The target was a DUF1905 domain-containing protein from Alphaproteobacteria: MRHSDPMAQFRFEAKVIYWRGPSPFFFVPIPLQHSEEIRRISKVVTYGWGMIPVEAVIGGVVFSTSLFPKNETYLLPLKTNVRRKINVTADDTVSVDMTVHSGAPK

The starting design was a 75-residue minibinder: MSRAAILAALDDDDYVDPDDLARAAIENGMPKPPDDSFFAFIRDGDLTRPLSPAEERRLRRAWREFKRELRRRLQ

Predicted starting complex, target first:
Amino acid sequence: MRHSDPMAQFRFEAKVIYWRGPSPFFFVPIPLQHSEEIRRISKVVTYGWGMIPVEAVIGGVVFSTSLFPKNETYLLPLKTNVRRKINVTADDTVSVDMTVHSGAPK
Amino acid sequence: MSRAAILAALDDDDYVDPDDLARAAIENGMPKPPDDSFFAFIRDGDLTRPLSPAEERRLRRAWREFKRELRRRLQ
Repeated sequence: MRHSDPMAQFRFEAKVIYWRGPSPFFFVPIPLQHSEEIRRISKVVTYGWGMIPVEAVIGGVVFSTSLFPKNETYLLPLKTNVRRKINVTADDTVSVDMTVHSGAPK
Repeated sequence: MSRAAILAALDDDDYVDPDDLARAAIENGMPKPPDDSFFAFIRDGDLTRPLSPAEERRLRRAWREFKRELRRRLQ
């Protein structure tokens, strides 16, 4: 079985969230309708803690990350180097192409 | 991320990629975080409002403790 085969694909626009927690964090919220689809496959794709492995494309930048569960939805973290490359900040709207992959080990 | 890269990230005060650290933690056998943890606050909390002073203290401690535990498991 190929572990990197796509399990689902999504395209959406969303507004970047800034959260000042113990450090500054930036997230892209996953729309509810897409989150519902992701939740239905979560047990198959998660590698633990409900984390969902994805590949995303924003502003032409391709990167891998994991979605964090957030109530009935998910948050896509904008990694520090990615956020700087695409030059986005809080309240900016971004277009996201996102592919959910299996997180099964080995 | 390699073990060395994760350890370097844990020493970098400007490193704020929680997904990489969470994945490393899971791969190194850390249990599901308790309900009062940093990750539980992301799941359940209100990320759109300022933290109260009590919340800030709790989350700073939880984040530090998470990083310390991950480092311990990697060494």

Let's begin with the site. The target's strands presented an aromatic surface made of Trp19, Phe25, Phe27 and Phe68, with Tyr47 and Trp49 on a loop and polar groups supplied by Lys70, Lys79 and Thr80. The binder met this surface mainly through helices 2 and 3 and the adjoining loops.

Every structure and outcome here was computed, and none was checked by experiment. Each variant added binder mutations to the best design so far, which we will call the working design.

## Variant 1

Asp17→Pro + Arg23→Thr + Pro31→Asp + Phe39→Asp was predicted to destabilize the complex severely. In the loop before helix 2, proline gave up the aspartate's hydrogen bonds to target Thr80. On helix 3, Asp39 lost target Phe68 and put a charge against target Trp49. Either loss could have outweighed the new hydrogen bond from Thr23 to target Tyr47.

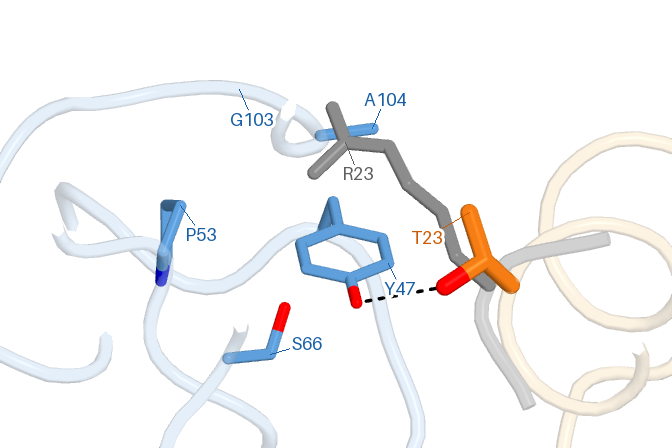
Arg23→Thr near target Tyr47 and Ala104, with the old side chain gray, the new one orange and target residues blue. Here and below, any dashes link polar atoms that lie close in one sampled model; some don't hold up in repeat predictions, and the text doesn't count them.

## Variant 2

Asp19→Met + Arg23→Tyr + Ala25→Met + Pro33→Phe scored below the working design. On helix 2, Asp19 had formed a hydrogen bond to target Thr65 and a salt bridge to target Lys79. Methionine traded these for extra packing, probably a poor exchange, while Met25 lost the alanine's contact with target Trp49.

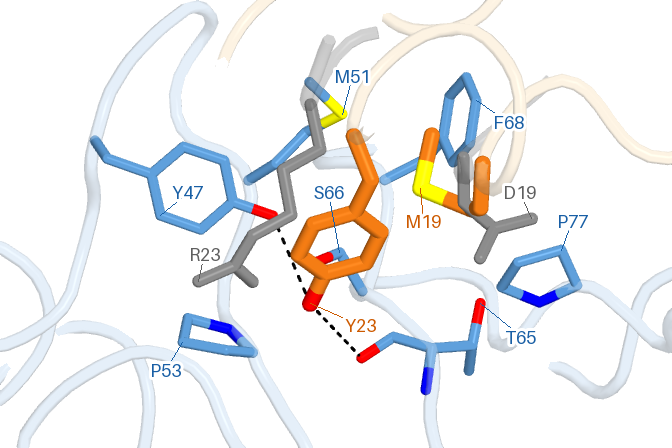
Asp19→Met and Arg23→Tyr, with target Tyr47, Thr65 and Phe68.

## Variant 3

Ala22→Leu + Arg23→Lys + Phe39→Ala + Phe41→Ser was predicted to impair binding. Leu22 extended from helix 2 to target Phe68, but Ala39 no longer reached either that ring or target Trp49. Removing a large aromatic side chain there was the likeliest cost.

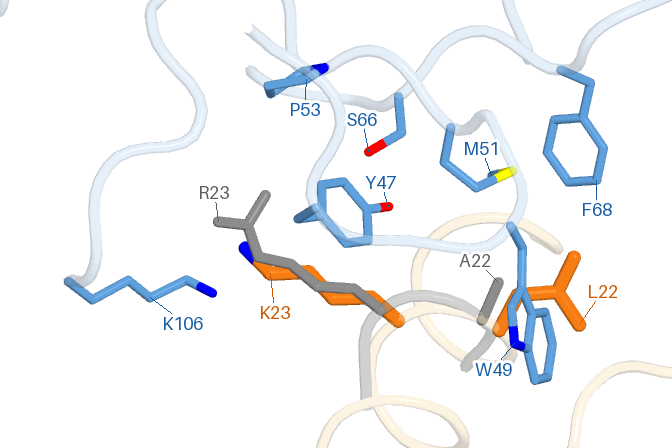
Arg23→Lys and Ala22→Leu beside target Tyr47, Trp49 and Phe68.

## Variant 4

With Asp20→Leu + Ala25→Val + Phe41→Val + Phe66→Ala, the design was expected to be a weaker binder. Leu20 could not keep the salt bridge to target Lys79. Val41 still touched target Trp19, but its helix 3 neighbor Phe38 left target Trp19 and Phe25 for Phe68, suggesting that the aromatic packing had been disturbed.

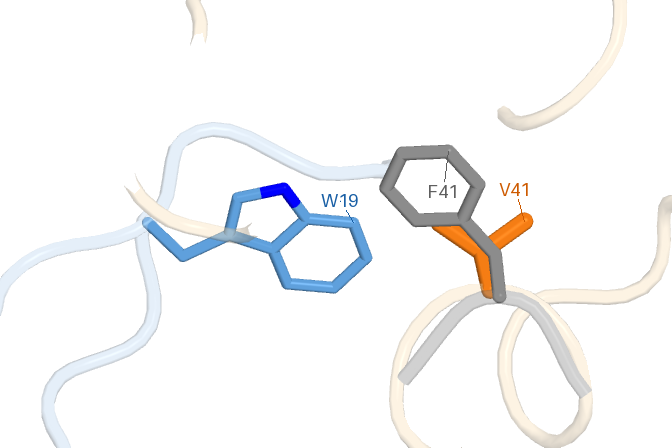
Phe41→Val against target Trp19.

## Variant 5

Arg23→Glu + Lys32→Asp + Ile42→Leu was predicted to improve binding and became the working design. On helix 3, Leu42 kept the isoleucine's contacts and added target Phe27 and Leu75, perhaps because branching farther from the backbone suited this surface. Glu23 reached beyond target Tyr47 to Ala104 and Pro105, while Asp32 largely withdrew from target Trp49. No mutation could be credited alone.

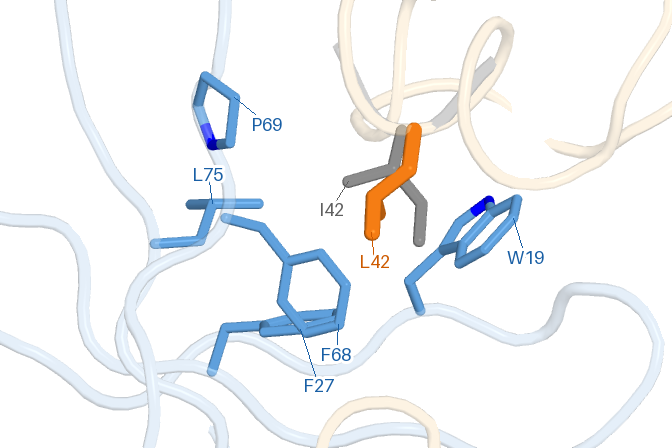
Ile42→Leu among target Trp19, Phe27, Phe68 and Leu75.

## Variant 6

Pro18→Val, on its own, was predicted to stabilize the complex and was carried forward. At the start of helix 2, valine lay against target Phe25 and Phe68, just as proline had. Binder Val16 gained target Phe25, while binder Asp19 lost target Phe68. Valine may have fitted the rings more snugly, but the contacts offered no clear explanation.

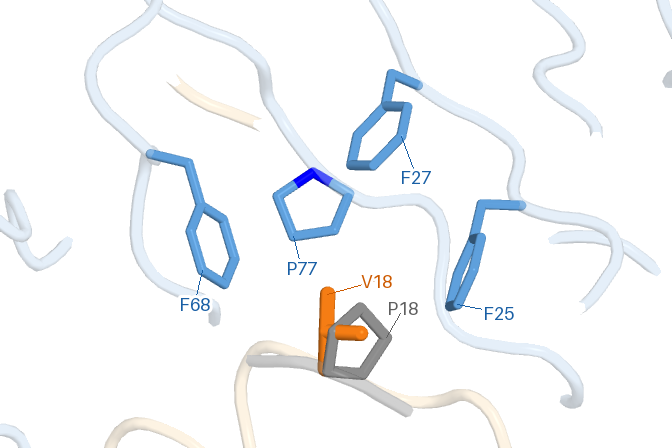
Pro18→Val facing target Phe25, Phe27 and Phe68.

## Variant 7

Next came Asp20→Met + Glu23→Gly + Asp44→Glu + Glu56→Phe, which scored below the working design. Position 20 again lost its salt bridge to target Lys79, and Gly23 had no side chain to rest on target Tyr47 and Pro105. Binder Asp17 also lost its hydrogen bonds to target Thr80, so helix 2 was probably less well anchored.

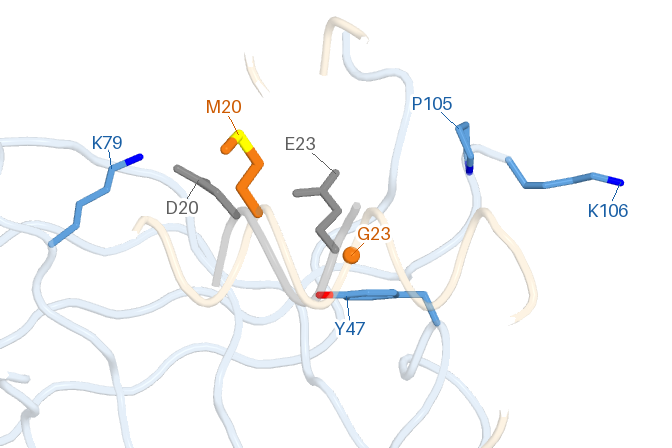
Glu23→Gly and Asp20→Met, with target Tyr47, Lys79 and Pro105.

## Variant 8

Val16→Leu + Leu42→Gln + Arg43→Tyr was expected to give a much weaker binder. Leu42 had nestled against target Trp19, Phe27 and Phe68, whereas glutamine held no lasting contact. A polar amide seemed ill suited to those rings, and new packing between Tyr43 and target Trp19 apparently did not compensate.

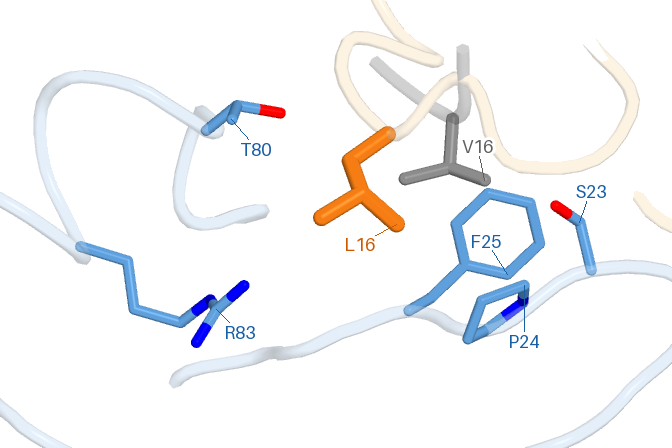
Val16→Leu near target Pro24, Phe25 and Thr80.

## Variant 9

Glu23→Asp + Leu47→Glu + Leu51→Tyr scored about level with the working design and was not kept. In the loop after helix 3, Glu47 gave up target Trp19 but formed a salt bridge to target Lys70. Asp23 and Tyr51 replaced packing with hydrogen bonds to target Tyr47 and Trp19, respectively. The polar gains may have balanced the lost packing.

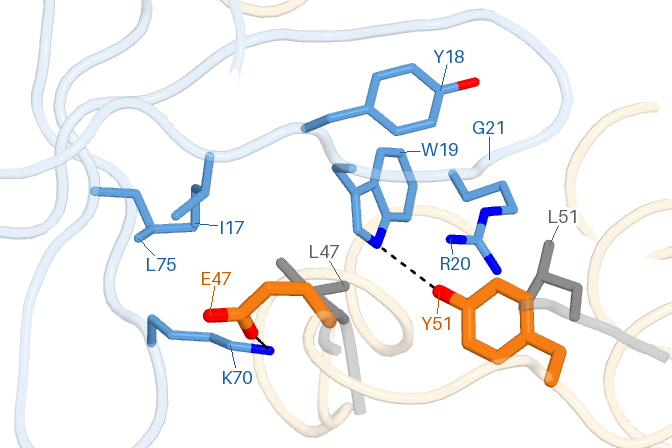
Leu47→Glu and Leu51→Tyr around target Ile17, Trp19 and Lys70.

## Variant 10

Asp14→Glu + Val16→Ser + Asp44→Thr + Leu59→Val scored above the working design and replaced it. The longer Glu14 reached target Arg20 for a salt bridge. Ser16 hydrogen-bonded to target Thr80 and the backbone of target Pro24, while the binder's backbone at Asp13 and Tyr15 bonded to target Ser23. A better-secured loop plausibly explained the gain, although position 59 on helix 4 also switched from target Trp19 to Pro22.

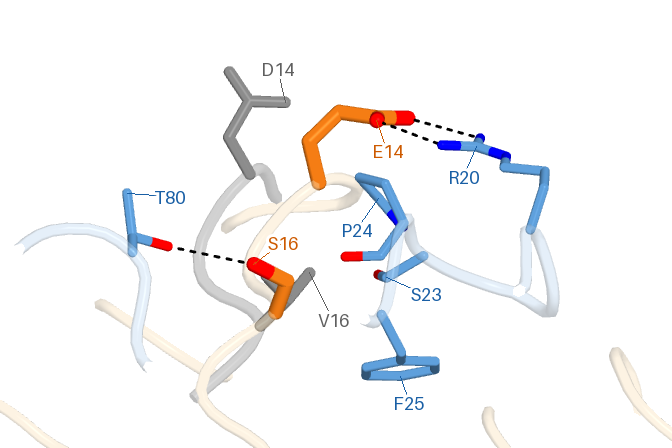
Val16→Ser and Asp14→Glu, with target Arg20, Pro24 and Thr80.

## Variant 11

The single mutation Leu47→Pro was predicted to impair binding sharply. From its loop, leucine had spanned target Trp19, Phe27 and Lys70, and proline retained only Trp19. Since the variant with glutamate here had held level, proline's constraint on the backbone may have mattered alongside its shorter reach.

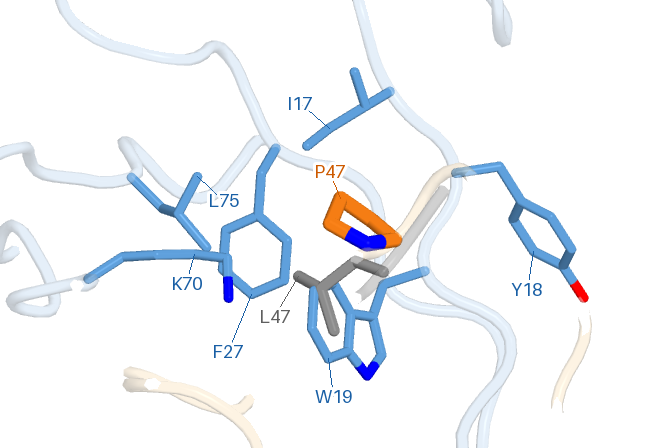
Leu47→Pro beside target Trp19, Phe27 and Lys70.

## Variant 12

A weaker binder was expected from Ser16→Gln + Asp20→Gln + Leu51→Val. Gln16 found target Arg83 but surrendered the serine's hydrogen bonds to target Pro24 and Thr80. Neutral Gln20 could not form a salt bridge with target Lys79, and the shorter Val51 fell away from target Trp19.

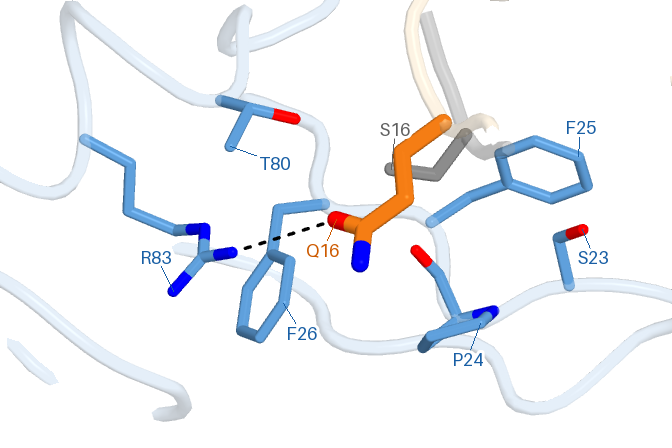
Ser16→Gln near target Pro24, Thr80 and Arg83.

## Variant 13

Ala25→Leu alone was predicted to destabilize the complex greatly. Both side chains touched target Trp49 from helix 2, while farther along that helix Asp19 lost its packing against target Lys79. The added bulk may have shifted how the helix sat, though the contact changes were modest for so large an effect.

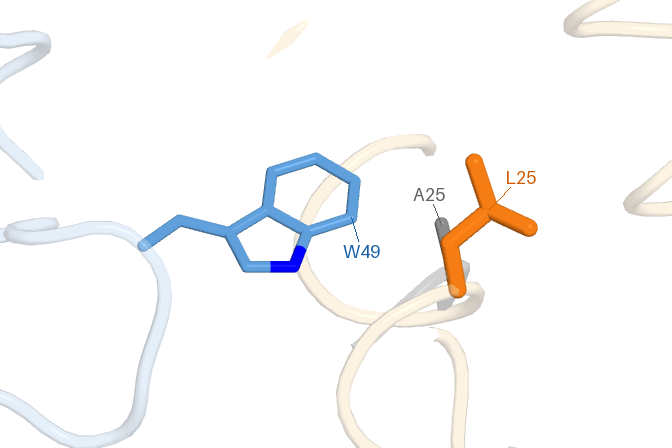
Ala25→Leu against target Trp49.

## Variant 14

Asp20→Tyr + Pro31→Ile + Pro33→Ile scored below the working design. Tyr20 dropped the salt bridge to target Lys79, and position 31 lost its backbone hydrogen bond to target Trp49. Ile33 still met that tryptophan, but removing both prolines may have loosened the binder loop beside it.

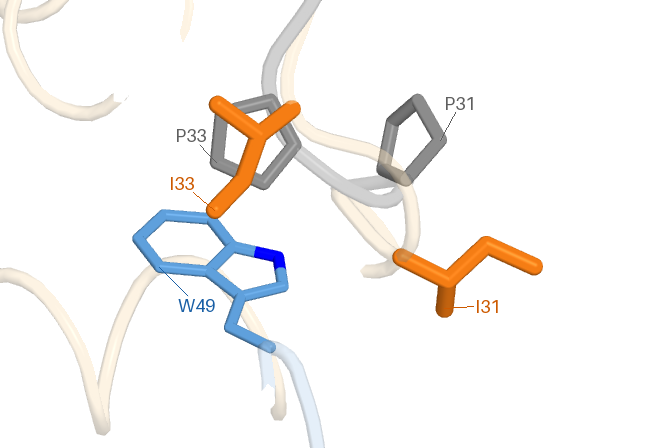
Pro33→Ile and Pro31→Ile alongside target Trp49.

## Variant 15

Tyr15→Ser + Glu23→Arg + Thr44→Ser was predicted to impair binding. Ser15 lost the backbone hydrogen bond to target Ser23. Restoring arginine at position 23 preserved contact with target Tyr47 but not Pro105, and binder Asp17 and Asp19 stopped packing against target Lys79. These losses may have added up.

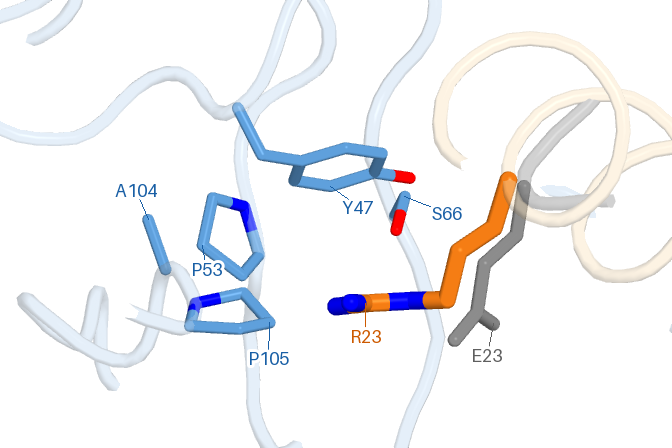
Glu23→Arg near target Tyr47, Ala104 and Pro105.

## Variant 16

Asp17→Gln + Phe38→Gln + Arg43→Met scored far below the working design. The binder could not be placed reliably, so we can consider only the old contacts. Asp17 had hydrogen-bonded to target Thr80, Phe38 had covered target Trp19, Pro22 and Phe25, and Arg43 had met target Pro69 and Asn71. Altering all three may have removed too much support.

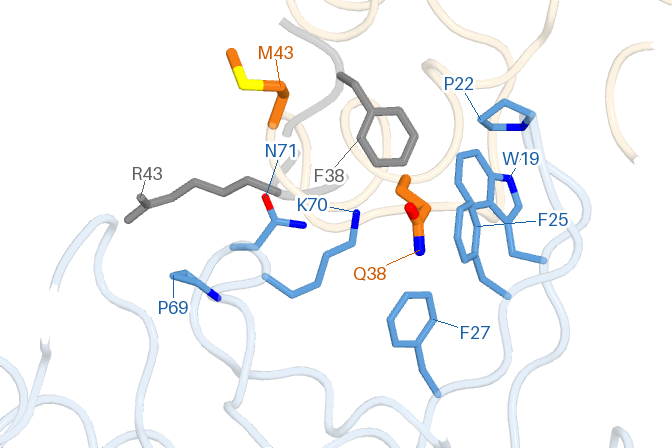
Phe38→Gln and Arg43→Met laid onto the working design's pose, with target Trp19, Phe25 and Pro69.

## Variant 17

Tyr15→Arg + Ala25→Thr + Arg43→Asn was expected to be a far weaker binder. Again, no trustworthy arrangement emerged. Tyr15 and Arg43 had made backbone hydrogen bonds to target Ser23 and Asn71, and threonine might have crowded target Trp49, but the cause remained uncertain.

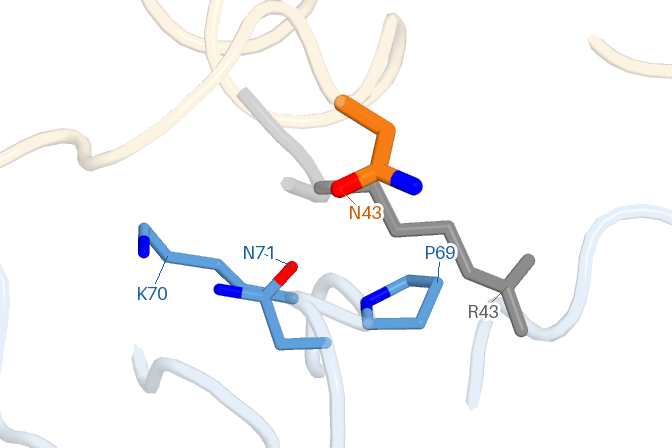
Arg43→Asn, with target Pro69, Lys70 and Asn71.

## Variant 18

Ser16→Phe + Asp17→Asn + Pro33→Leu + Leu47→Met was predicted to destabilize the complex markedly. Phe16 lost the serine's hydrogen bonds, Asn17 kept only part of the bonding to target Thr80, and the same loop lost links to target Arg20 and Ser23. Leu33 also left target Trp49. Met47 added target Leu75 to the leucine's contacts, apparently too little in return.

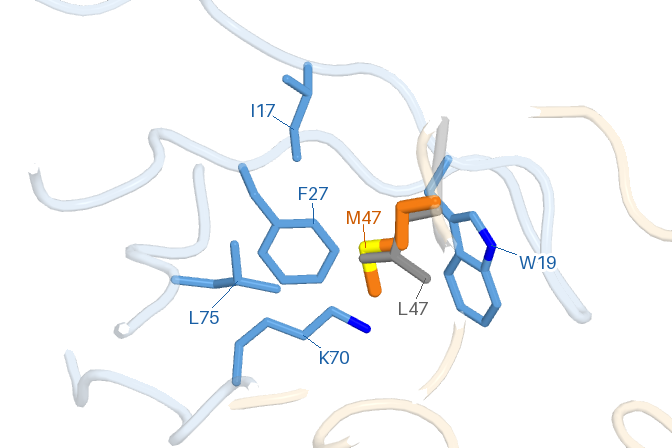
Leu47→Met among target Trp19, Phe27, Lys70 and Leu75.

## Variant 19

For Tyr15→Val + Phe39→Met + Arg43→Glu + Gly45→Gln, the prediction was severely impaired binding. Met39 lost target Phe68, Glu43 lost the backbone pairing with target Asn71, and the loop before helix 2 gave up its bonds to target Arg20 and Ser23. The binder also shifted on the target, making individual effects hard to separate.

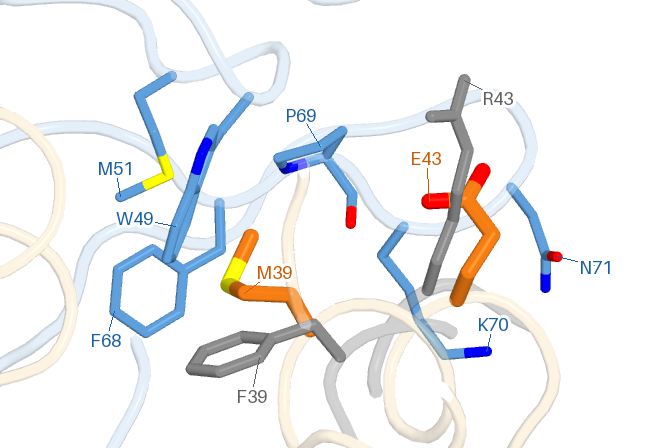
Arg43→Glu and Phe39→Met near target Trp49, Phe68 and Asn71.

## What the predictions favored

The best design was variant 10, which scored far above the start and had a confidently predicted interface. It carried Asp14→Glu + Val16→Ser + Pro18→Val + Arg23→Glu + Lys32→Asp + Ile42→Leu + Asp44→Thr + Leu59→Val.

Its sequence was: MSRAAILAALDDDEYSDVDDLAEAAIENGMPDPPDDSFFAFLRTGDLTRPLSPAEERRVRRAWREFKRELRRRLQ

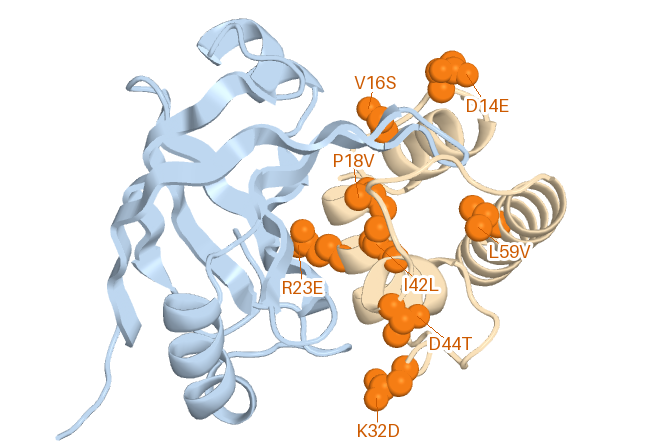
The final complex, with the target pale blue, the binder pale orange and side chains that differ from the start as orange spheres.

So what did this target want from a binder? First, the predictions favored hydrophobic cover for its aromatic strands, supplied by binder Val18, Phe38, Phe39, Leu42 and Leu47. Of the mutations kept, only valine at 18 showed its benefit in isolation. Around target Trp49, the favored arrangement was a small Ala25 together with Ile26 and the loop prolines at 31 and 33.

Second, they favored well-matched polar partners around that core: binder Ser16 and Asp17 for target Thr80, Asp19 and Asp20 for target Lys79, Glu14 for target Arg20, and an acidic residue at 23 beside target Tyr47. The binder's backbone near the end of helix 3 added hydrogen bonds to target Lys70 and Asn71.

The clearest things to avoid were leucine at 25 and proline at 47, each predicted to be very costly alone. Every variant that replaced binder Asp17, Asp20, Pro33, Phe39 or Arg43 also scored lower, though always with other mutations present. Larger or greasier side chains were no general remedy: the predictions favored hydrophobic groups sized to fit the rings, with the surrounding polar links intact.